# Shaping a minibinder against FliS

The target is the bacterial flagellar export chaperone FliS: MKNPIREYREVQIQTASQEQLILMMYAHAIKSIQTAREAMPGKKYDVVSNHIIKAQDIVTELMVSLKMEAGPIAQNLYRIYDYVNRRLIEANMKKNPQILDEIEKMLSTLHQTWEEMFKKLGPARDVSAEPGQAQPPGPTDAGGFSVSG

We start from this 64-residue minibinder: MTEAEEFLESLKEKGMSKETIREFVRKMKKAVEELLEDDTDNEEPKEILEPLMKFLNEVEKLLQ

Structure prediction before any mutation:
């Protein structure tokens, strides 16, 4: 028999962590770029290439996510991510650390912006601020969370 | 309906308050400005970022 409370918690974590997943993806891509950058002076080009490819894979996952929720902001982010991936290919081909510095700055600026916004929205905090009215279980509406159109 | 109006309505449908939407736009504009100040010689980021800045300005006007 499955534990219903554990199953409920797993669903809540998946729903509440979508924003945290995005932040973790940015952090991992940035870390991979930094690792590749740090490996260039020692000419460890297998490490450089592996970590650039890891960053590209992560950025591609971000692009796929945006495609599903298209809108003007998502369309522009898609174009930024496409640019990032093309520059990462060039950085890997040329072993050019300054391209990595450019891309790290772009991703870090976006990461900080999302992090500041998600803290203000506080996905877990919004859920806990609103749950006092969930009278059939399910809605996170605590009375102030509902928006009437 | 303009793209800015549709975007604003979609955020309101997700339950974002007008003040939260203003802060989102402000933070996005700051990020775009920081990226536009990059001293890279590549013009492609500007071609992506300037239309985004224009769009953010349009949303900001609707929030006034």
């Amino acid at each position: 028999m499955k534990n219903p409370i554990r199953e409920y918690r797993e669903v809540q974590i998946q729903t509440a962590s979508q924003e945290q997943l995005i932040l973790m993806m940015y952090a991992h891509a940035i870390k991979s770029i930094q690792t590749a950058r740090e490996a260039m002076p020692g000419k460890k080009y297998d490490v450089v290439s592996n970590h650039i490819i890891k960053a590209q894979d992560i950025v591609t996952e971000l692009m796929v996510s945006l495609k599903m929720e298209a809108g003007p902001i998502a369309q522009n982010l898609y174009r930024i991510y496409d640019y990032v991936n093309r520059r990462l290919i060039e950085a890997n081909m040329k072993k050019n650390p300054q391209i990595l510095d450019e891309i790290e700055k772009m991703l870090s600026t976006l990461h900080q912006t999302w992090e500041e916004m998600f803290k203000k929205l506080g996905p877990a905090r919004d859920v806990s601020a609103e749950p006092g009215q969930a009278q059939p279980p399910g809605p996170t509406d605590a009375g102030g969370f509902s928006v009437s159109g | 309906m303009t793209e800015a109006e549709e975007f604003l309505e979609s955020l309101k449908e997700k339950g974002m308050s007008k003040e939260t939407i203003r802060e989102f736009v402000r933070k996005m504009k700051k990020a775009v400005e920081e990226l536009l100040e990059d001293d890279t010689d590549n013009e492609e980021p500007k071609e992506i970022l300037e239309p985004l800045m224009k769009f953010l300005n349009e949303v900001e006007k609707l929030l006034q």

The site is a helical surface of FliS. The binder's second helix lies along target residues from M106 to L121, its third runs past P72 to R86, and its first reaches P72 and I73. All structures and binding effects here are model predictions, and experiments might show otherwise.

Mutations are always in the binder, and we compare each design with the baseline, the best one so far.

## 1. K14→L

K14, in the first helix, has no lasting contact with FliS. With leucine there, the design is predicted to bind worse. L14 finds no partner either, so contacts don't explain the loss.

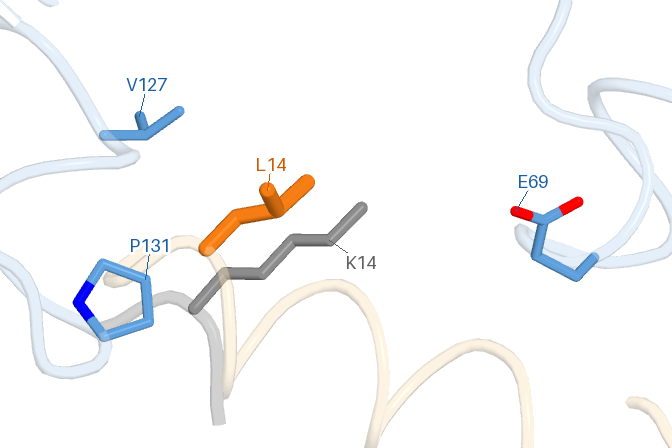
K14→L near target E69, V127 and P131, with the old side chain gray, the new one orange and target residues blue. The close-ups each come from a single predicted structure, whose polar contacts are dashed; a bond that most other predictions lack is treated as absent in the text.

## 2. L8→I and E34→K

L8 sits in the first helix, off the interface, while E34 in the second grazes target K105 and T109. Predicted binding is about the same, so we keep the baseline. The binder moves, and K34 rests against T109. Position 34 seems to tolerate either charge.

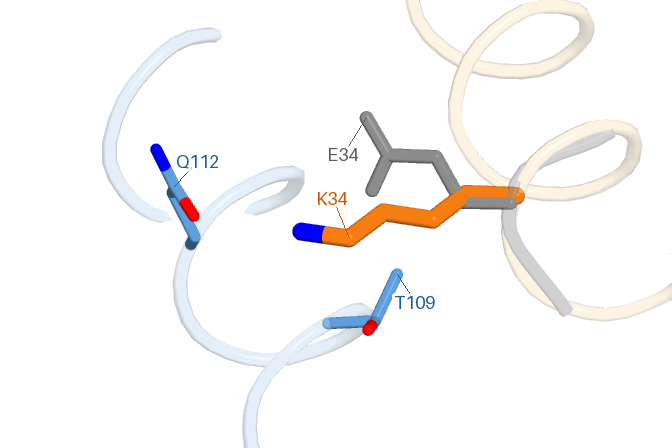
E34→K beside target T109 and Q112.

## 3. L35→M and T40→D

L35, in the second helix, lies against target M106 and T109; loop residue T40 has no regular partner. This pair is predicted to bind worse. M35 trades T109 for L110 as the binder resettles, and D40 stays unengaged. Leucine's branched shape may fit better, though either mutation could be responsible.

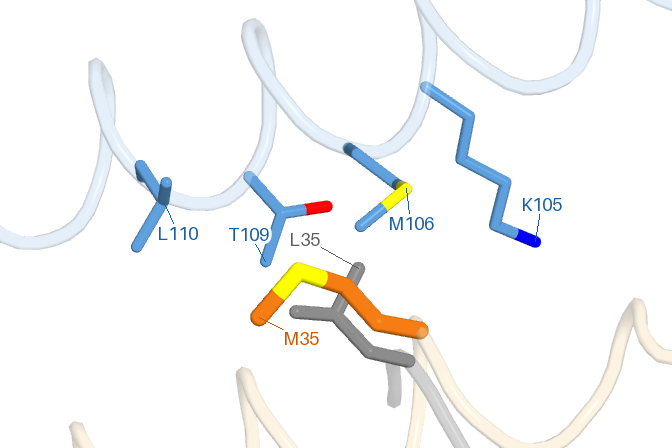
L35→M among target K105, M106, T109 and L110.

## 4. E44→W and I48→Y

In the third helix, E44 touches target Y83 and forms a salt bridge with R86, while I48 meets R79. The prediction is far worse binding. No reliable placement emerges, so we can't read new contacts. Tryptophan cannot keep the charge pair, and two large rings may crowd this face.

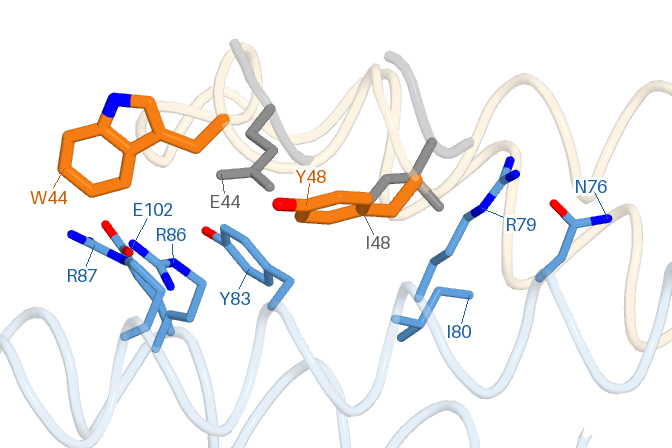
I48→Y and E44→W near target R79, Y83 and R86.

## 5. E23→W and N42→W

E23, in the second helix, leans on target K120, and loop residue N42 hydrogen-bonds to Y83. Together, the tryptophans are predicted to bind worse. The binder's position is again uncertain, so we can only suspect that these polar spots take bulky rings poorly.

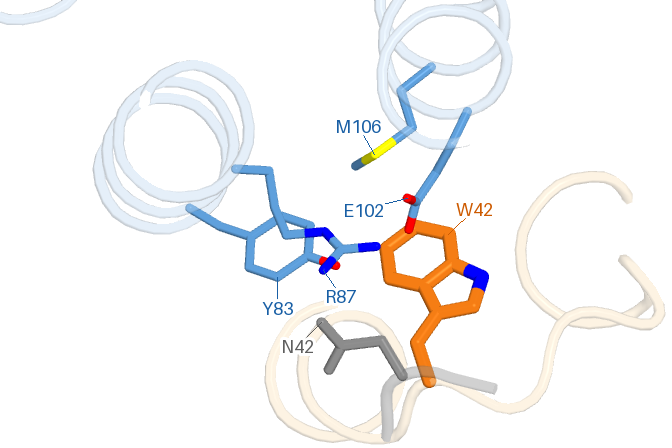
N42→W near target Y83, R87, E102 and M106.

## 6. D38→Q

Loop residue D38 only brushes target E102 and K105. With this single mutation, the design is predicted to bind far better, and it becomes the baseline.

Q38 hydrogen-bonds to the backbone of E102 and lies against K105. Glutamine is longer and can donate a hydrogen bond, and it removes a negative charge near E102; these probably work together. Binder M28, E34 and T40 also gain contacts with target M117, T109 and E102, respectively, while binder F24 leaves target W114.

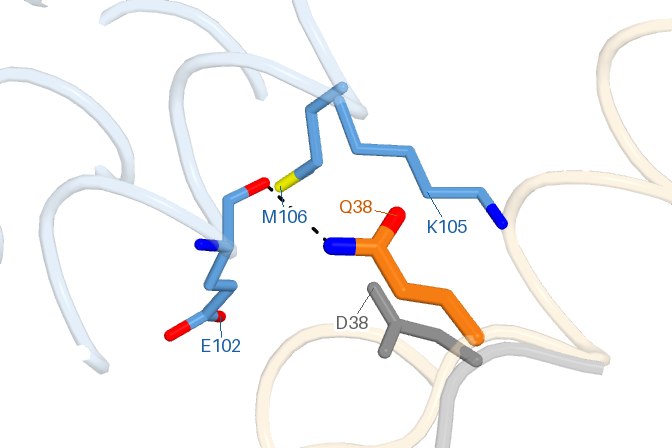
D38→Q beside target E102, K105 and M106.

## 7. K14→A and E44→T

K14 still has no partner, and E44 holds target Y83 and R86. Predicted binding comes out far worse. T44 keeps Y83 but loses the salt bridge, a plausible cause, although position 14 may also matter, as it did in design 1.

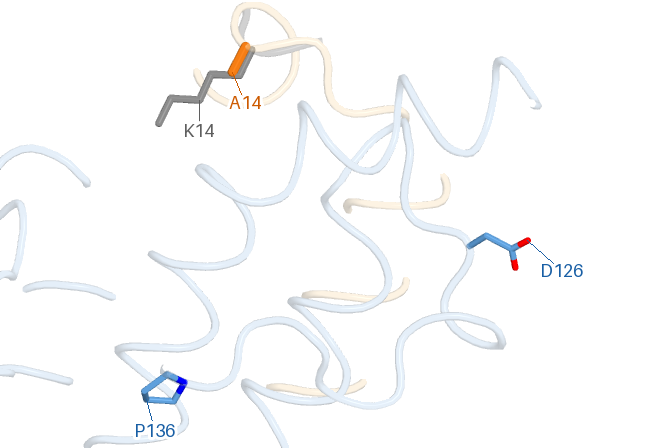
K14→A near target D126 and P136.

## 8. E23→D, E34→L and E44→Q

These glutamates meet target K120, T109, and Y83 with R86, respectively; E23 and E44 form salt bridges. The design is predicted to bind worse. D23 and L34 preserve their contacts, but Q44 offers R86 only a neutral hydrogen bond, and binder K27 loses a salt bridge to target E116. Weaker charge pairing could account for the drop.

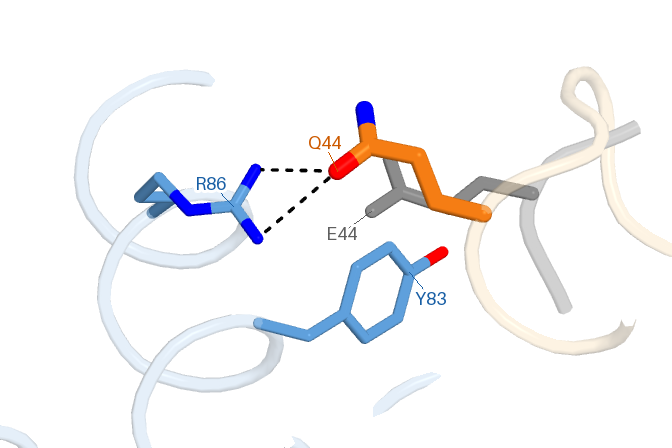
E44→Q facing target Y83 and R86.

## 9. L35→M and E44→D

L35 now touches target M106, T109 and L110, and E44 still pairs with R86. Here we get far worse predicted binding. M35 again lets go of T109, the binder shifts, and its M28 leaves target M117. D44 keeps the salt bridge, so that bond alone isn't enough. Aspartate's shorter reach may strain the fit, or methionine may be the problem.

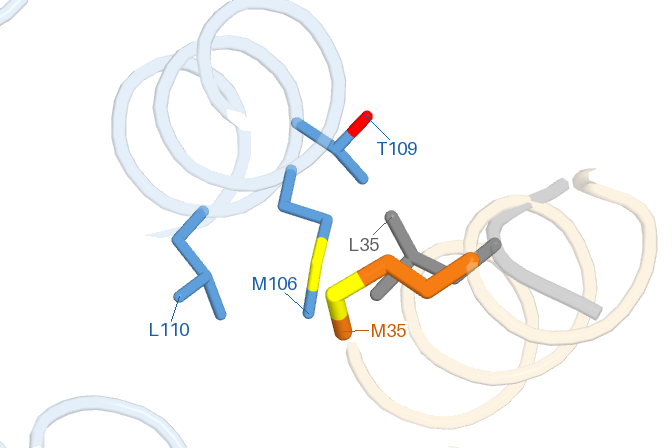
L35→M against target M106, T109 and L110.

## 10. F55→K

F55, in the third helix, covers target P72 and I73. The lysine version is predicted to bind worse. K55 keeps P72 and hydrogen-bonds to N76, but gives up I73 as the binder moves. A new polar bond apparently doesn't repay the loss of a ring on this hydrophobic patch.

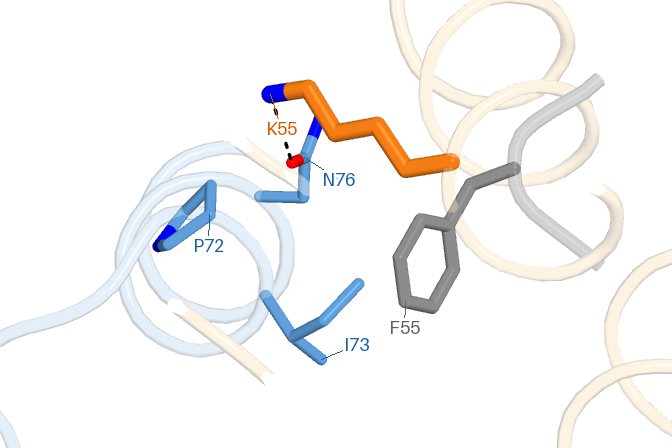
F55→K beside target P72, I73 and N76.

## 11. L11→A, L35→I and L49→D

L11, in the first helix, is off the interface; L35 spans target M106, T109 and L110; and L49, in the third, skims I80. The result is far worse predicted binding. I35 retains only M106, and the displaced binder's K27 and M28 lose target M117. Shrinking L11 and putting a charge at 49 might also disturb the binder's own fold.

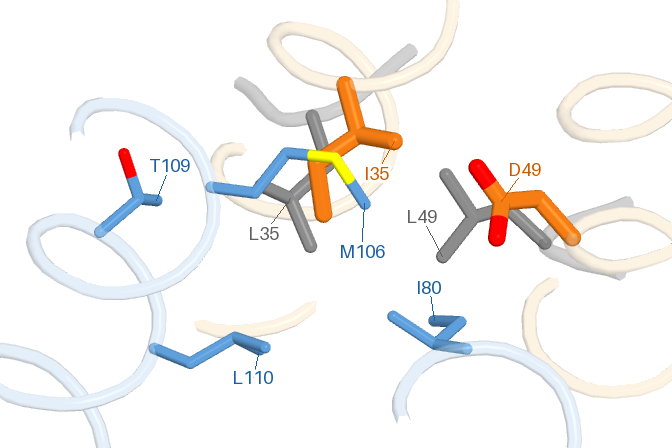
L35→I and L49→D near target I80, M106, T109 and L110.

## 12. M28→F and L52→Y

M28, in the second helix, nestles against target W114 and M117, and L52, in the third, meets N76. This design is predicted to bind far worse. Both rings keep those partners, and Y52 adds I73, so contacts alone don't explain it. One or both may be too bulky or rigid.

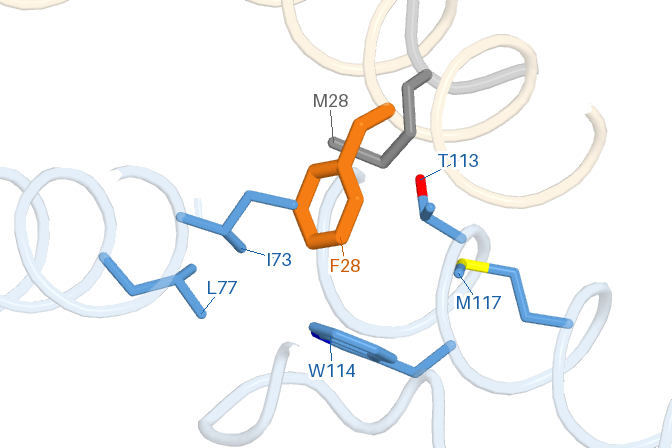
M28→F among target I73, L77, T113, W114 and M117.

## 13. A31→M and L52→M

A31, in the second helix, touches target T113, and L52 still meets N76. The two methionines are predicted to bind better, and we carry both forward. M31 extends to L110, M52 keeps N76, and binder M16 and Q38 pick up target P137 and T109, respectively. Flexible hydrophobic chains may settle in more easily than rings, but we can't divide the credit.

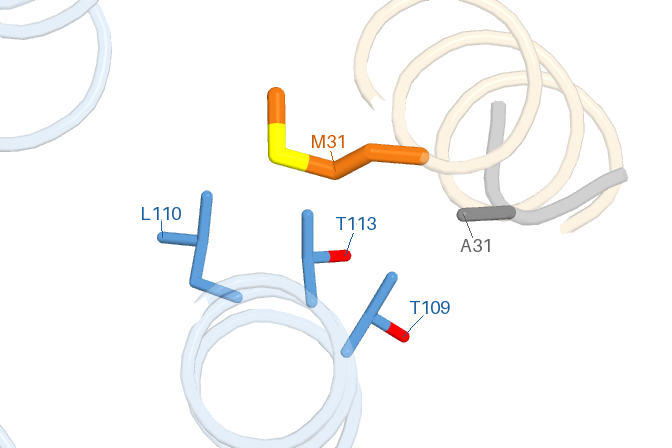
A31→M beside target T109, L110 and T113.

## 14. F7→N and F55→L

F7, in the first helix, shares target P72 and I73 with F55. Predicted binding gets worse. Both replacements still touch those residues, but smaller side chains, one of them polar, probably cover the patch less well.

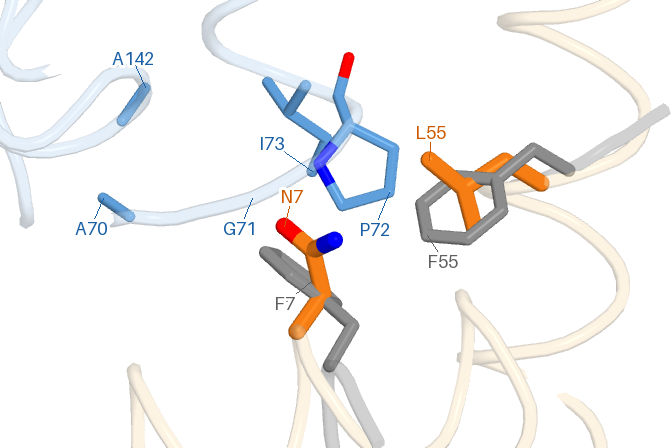
F7→N and F55→L around target P72 and I73.

## 15. M16→A, K27→I and N42→Q

Loop residues M16 and N42 touch target P137 and Y83, respectively, and K27, in the second helix, lies against M117. This combination is predicted to bind better and becomes the baseline.

A16 drops its contact, I27 covers E116 and M117, and Q42 reaches both Y83 and R87. Binder R26 now forms a salt bridge with target E116, though binder E23 comes close to that same negative charge. Isoleucine's hydrophobic surface and glutamine's reach could each help; neither is tested alone.

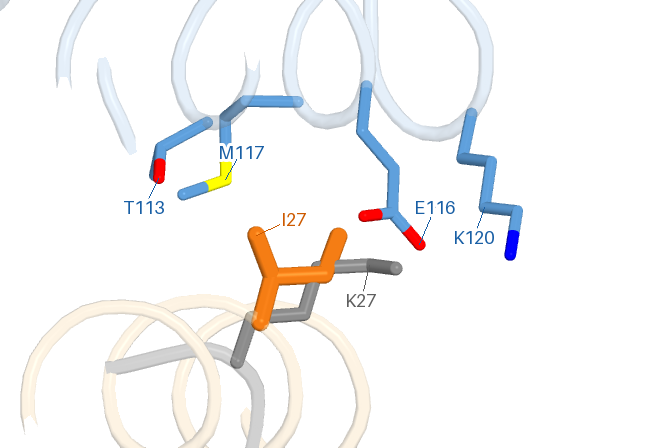
K27→I among target T113, E116, M117 and K120.

## 16. M31→G, E34→K and D39→T

M31 touches target L110 and T113, E34 meets T109, and loop residue D39 has no regular partner. Predicted binding is essentially unchanged, and the baseline stays. G31 makes only faint contact, K34 keeps T109, and T39 gains M106. Either new contacts offset the losses, or M31 matters less than its size suggests.

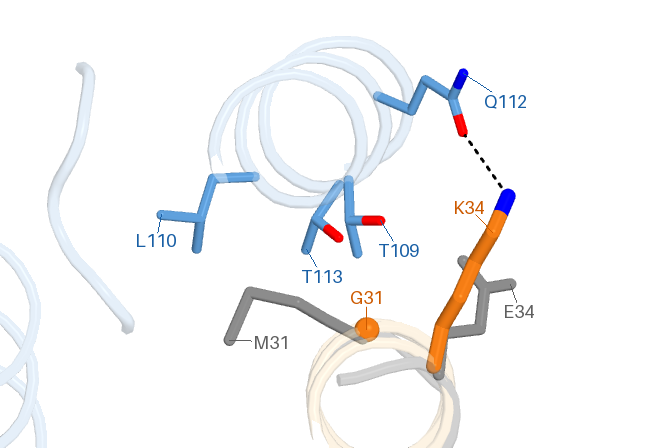
M31→G and E34→K near target T109, L110, Q112 and T113.

## What FliS asks of a binder

The best design overall is design 15: MTEAEEFLESLKEKGASKETIREFVRIMKKMVEELLEQDTDQEEPKEILEPMMKFLNEVEKLLQ

It carries M16→A, K27→I, A31→M, D38→Q, N42→Q and L52→M. Its modelled interface is confident, and it is predicted to bind far better than the start.

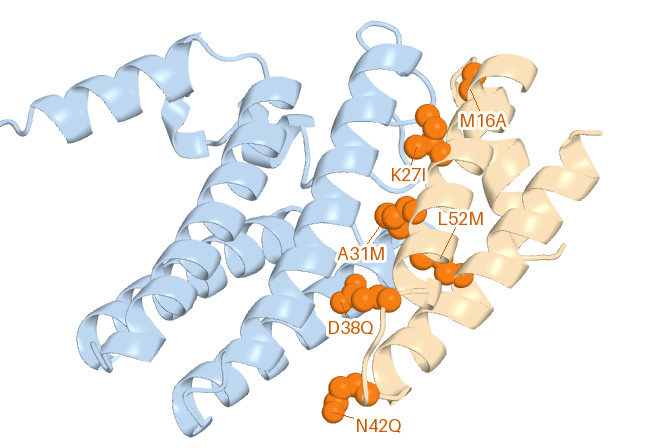
The final complex, with the target pale blue, the binder pale orange and side chains that differ from the start as orange spheres.

The predictions most clearly favor glutamine at binder position 38, reaching the backbone of target E102. They also favor glutamate at 44 against target Y83 and R86, leucine at 35 against M106 and T109, and phenylalanine at 55, probably also at 7, over P72 and I73. Every design that changes 35 or 44 fares worse, though always with other mutations present.

With less certainty, they favor nonaromatic hydrophobic side chains at binder positions 27 and 28 against target M117 and at 48 and 52 near N76, plus glutamine at 42 beside Y83. Binder E23, R26 and K30 supply opposite charges to target K120 and E116, while positions 31 and 34 look more forgiving.

The predictions discourage adding large rings along the interface, putting polar side chains over target P72 and I73, and assuming that a binder residue without contacts, such as K14, is free to change.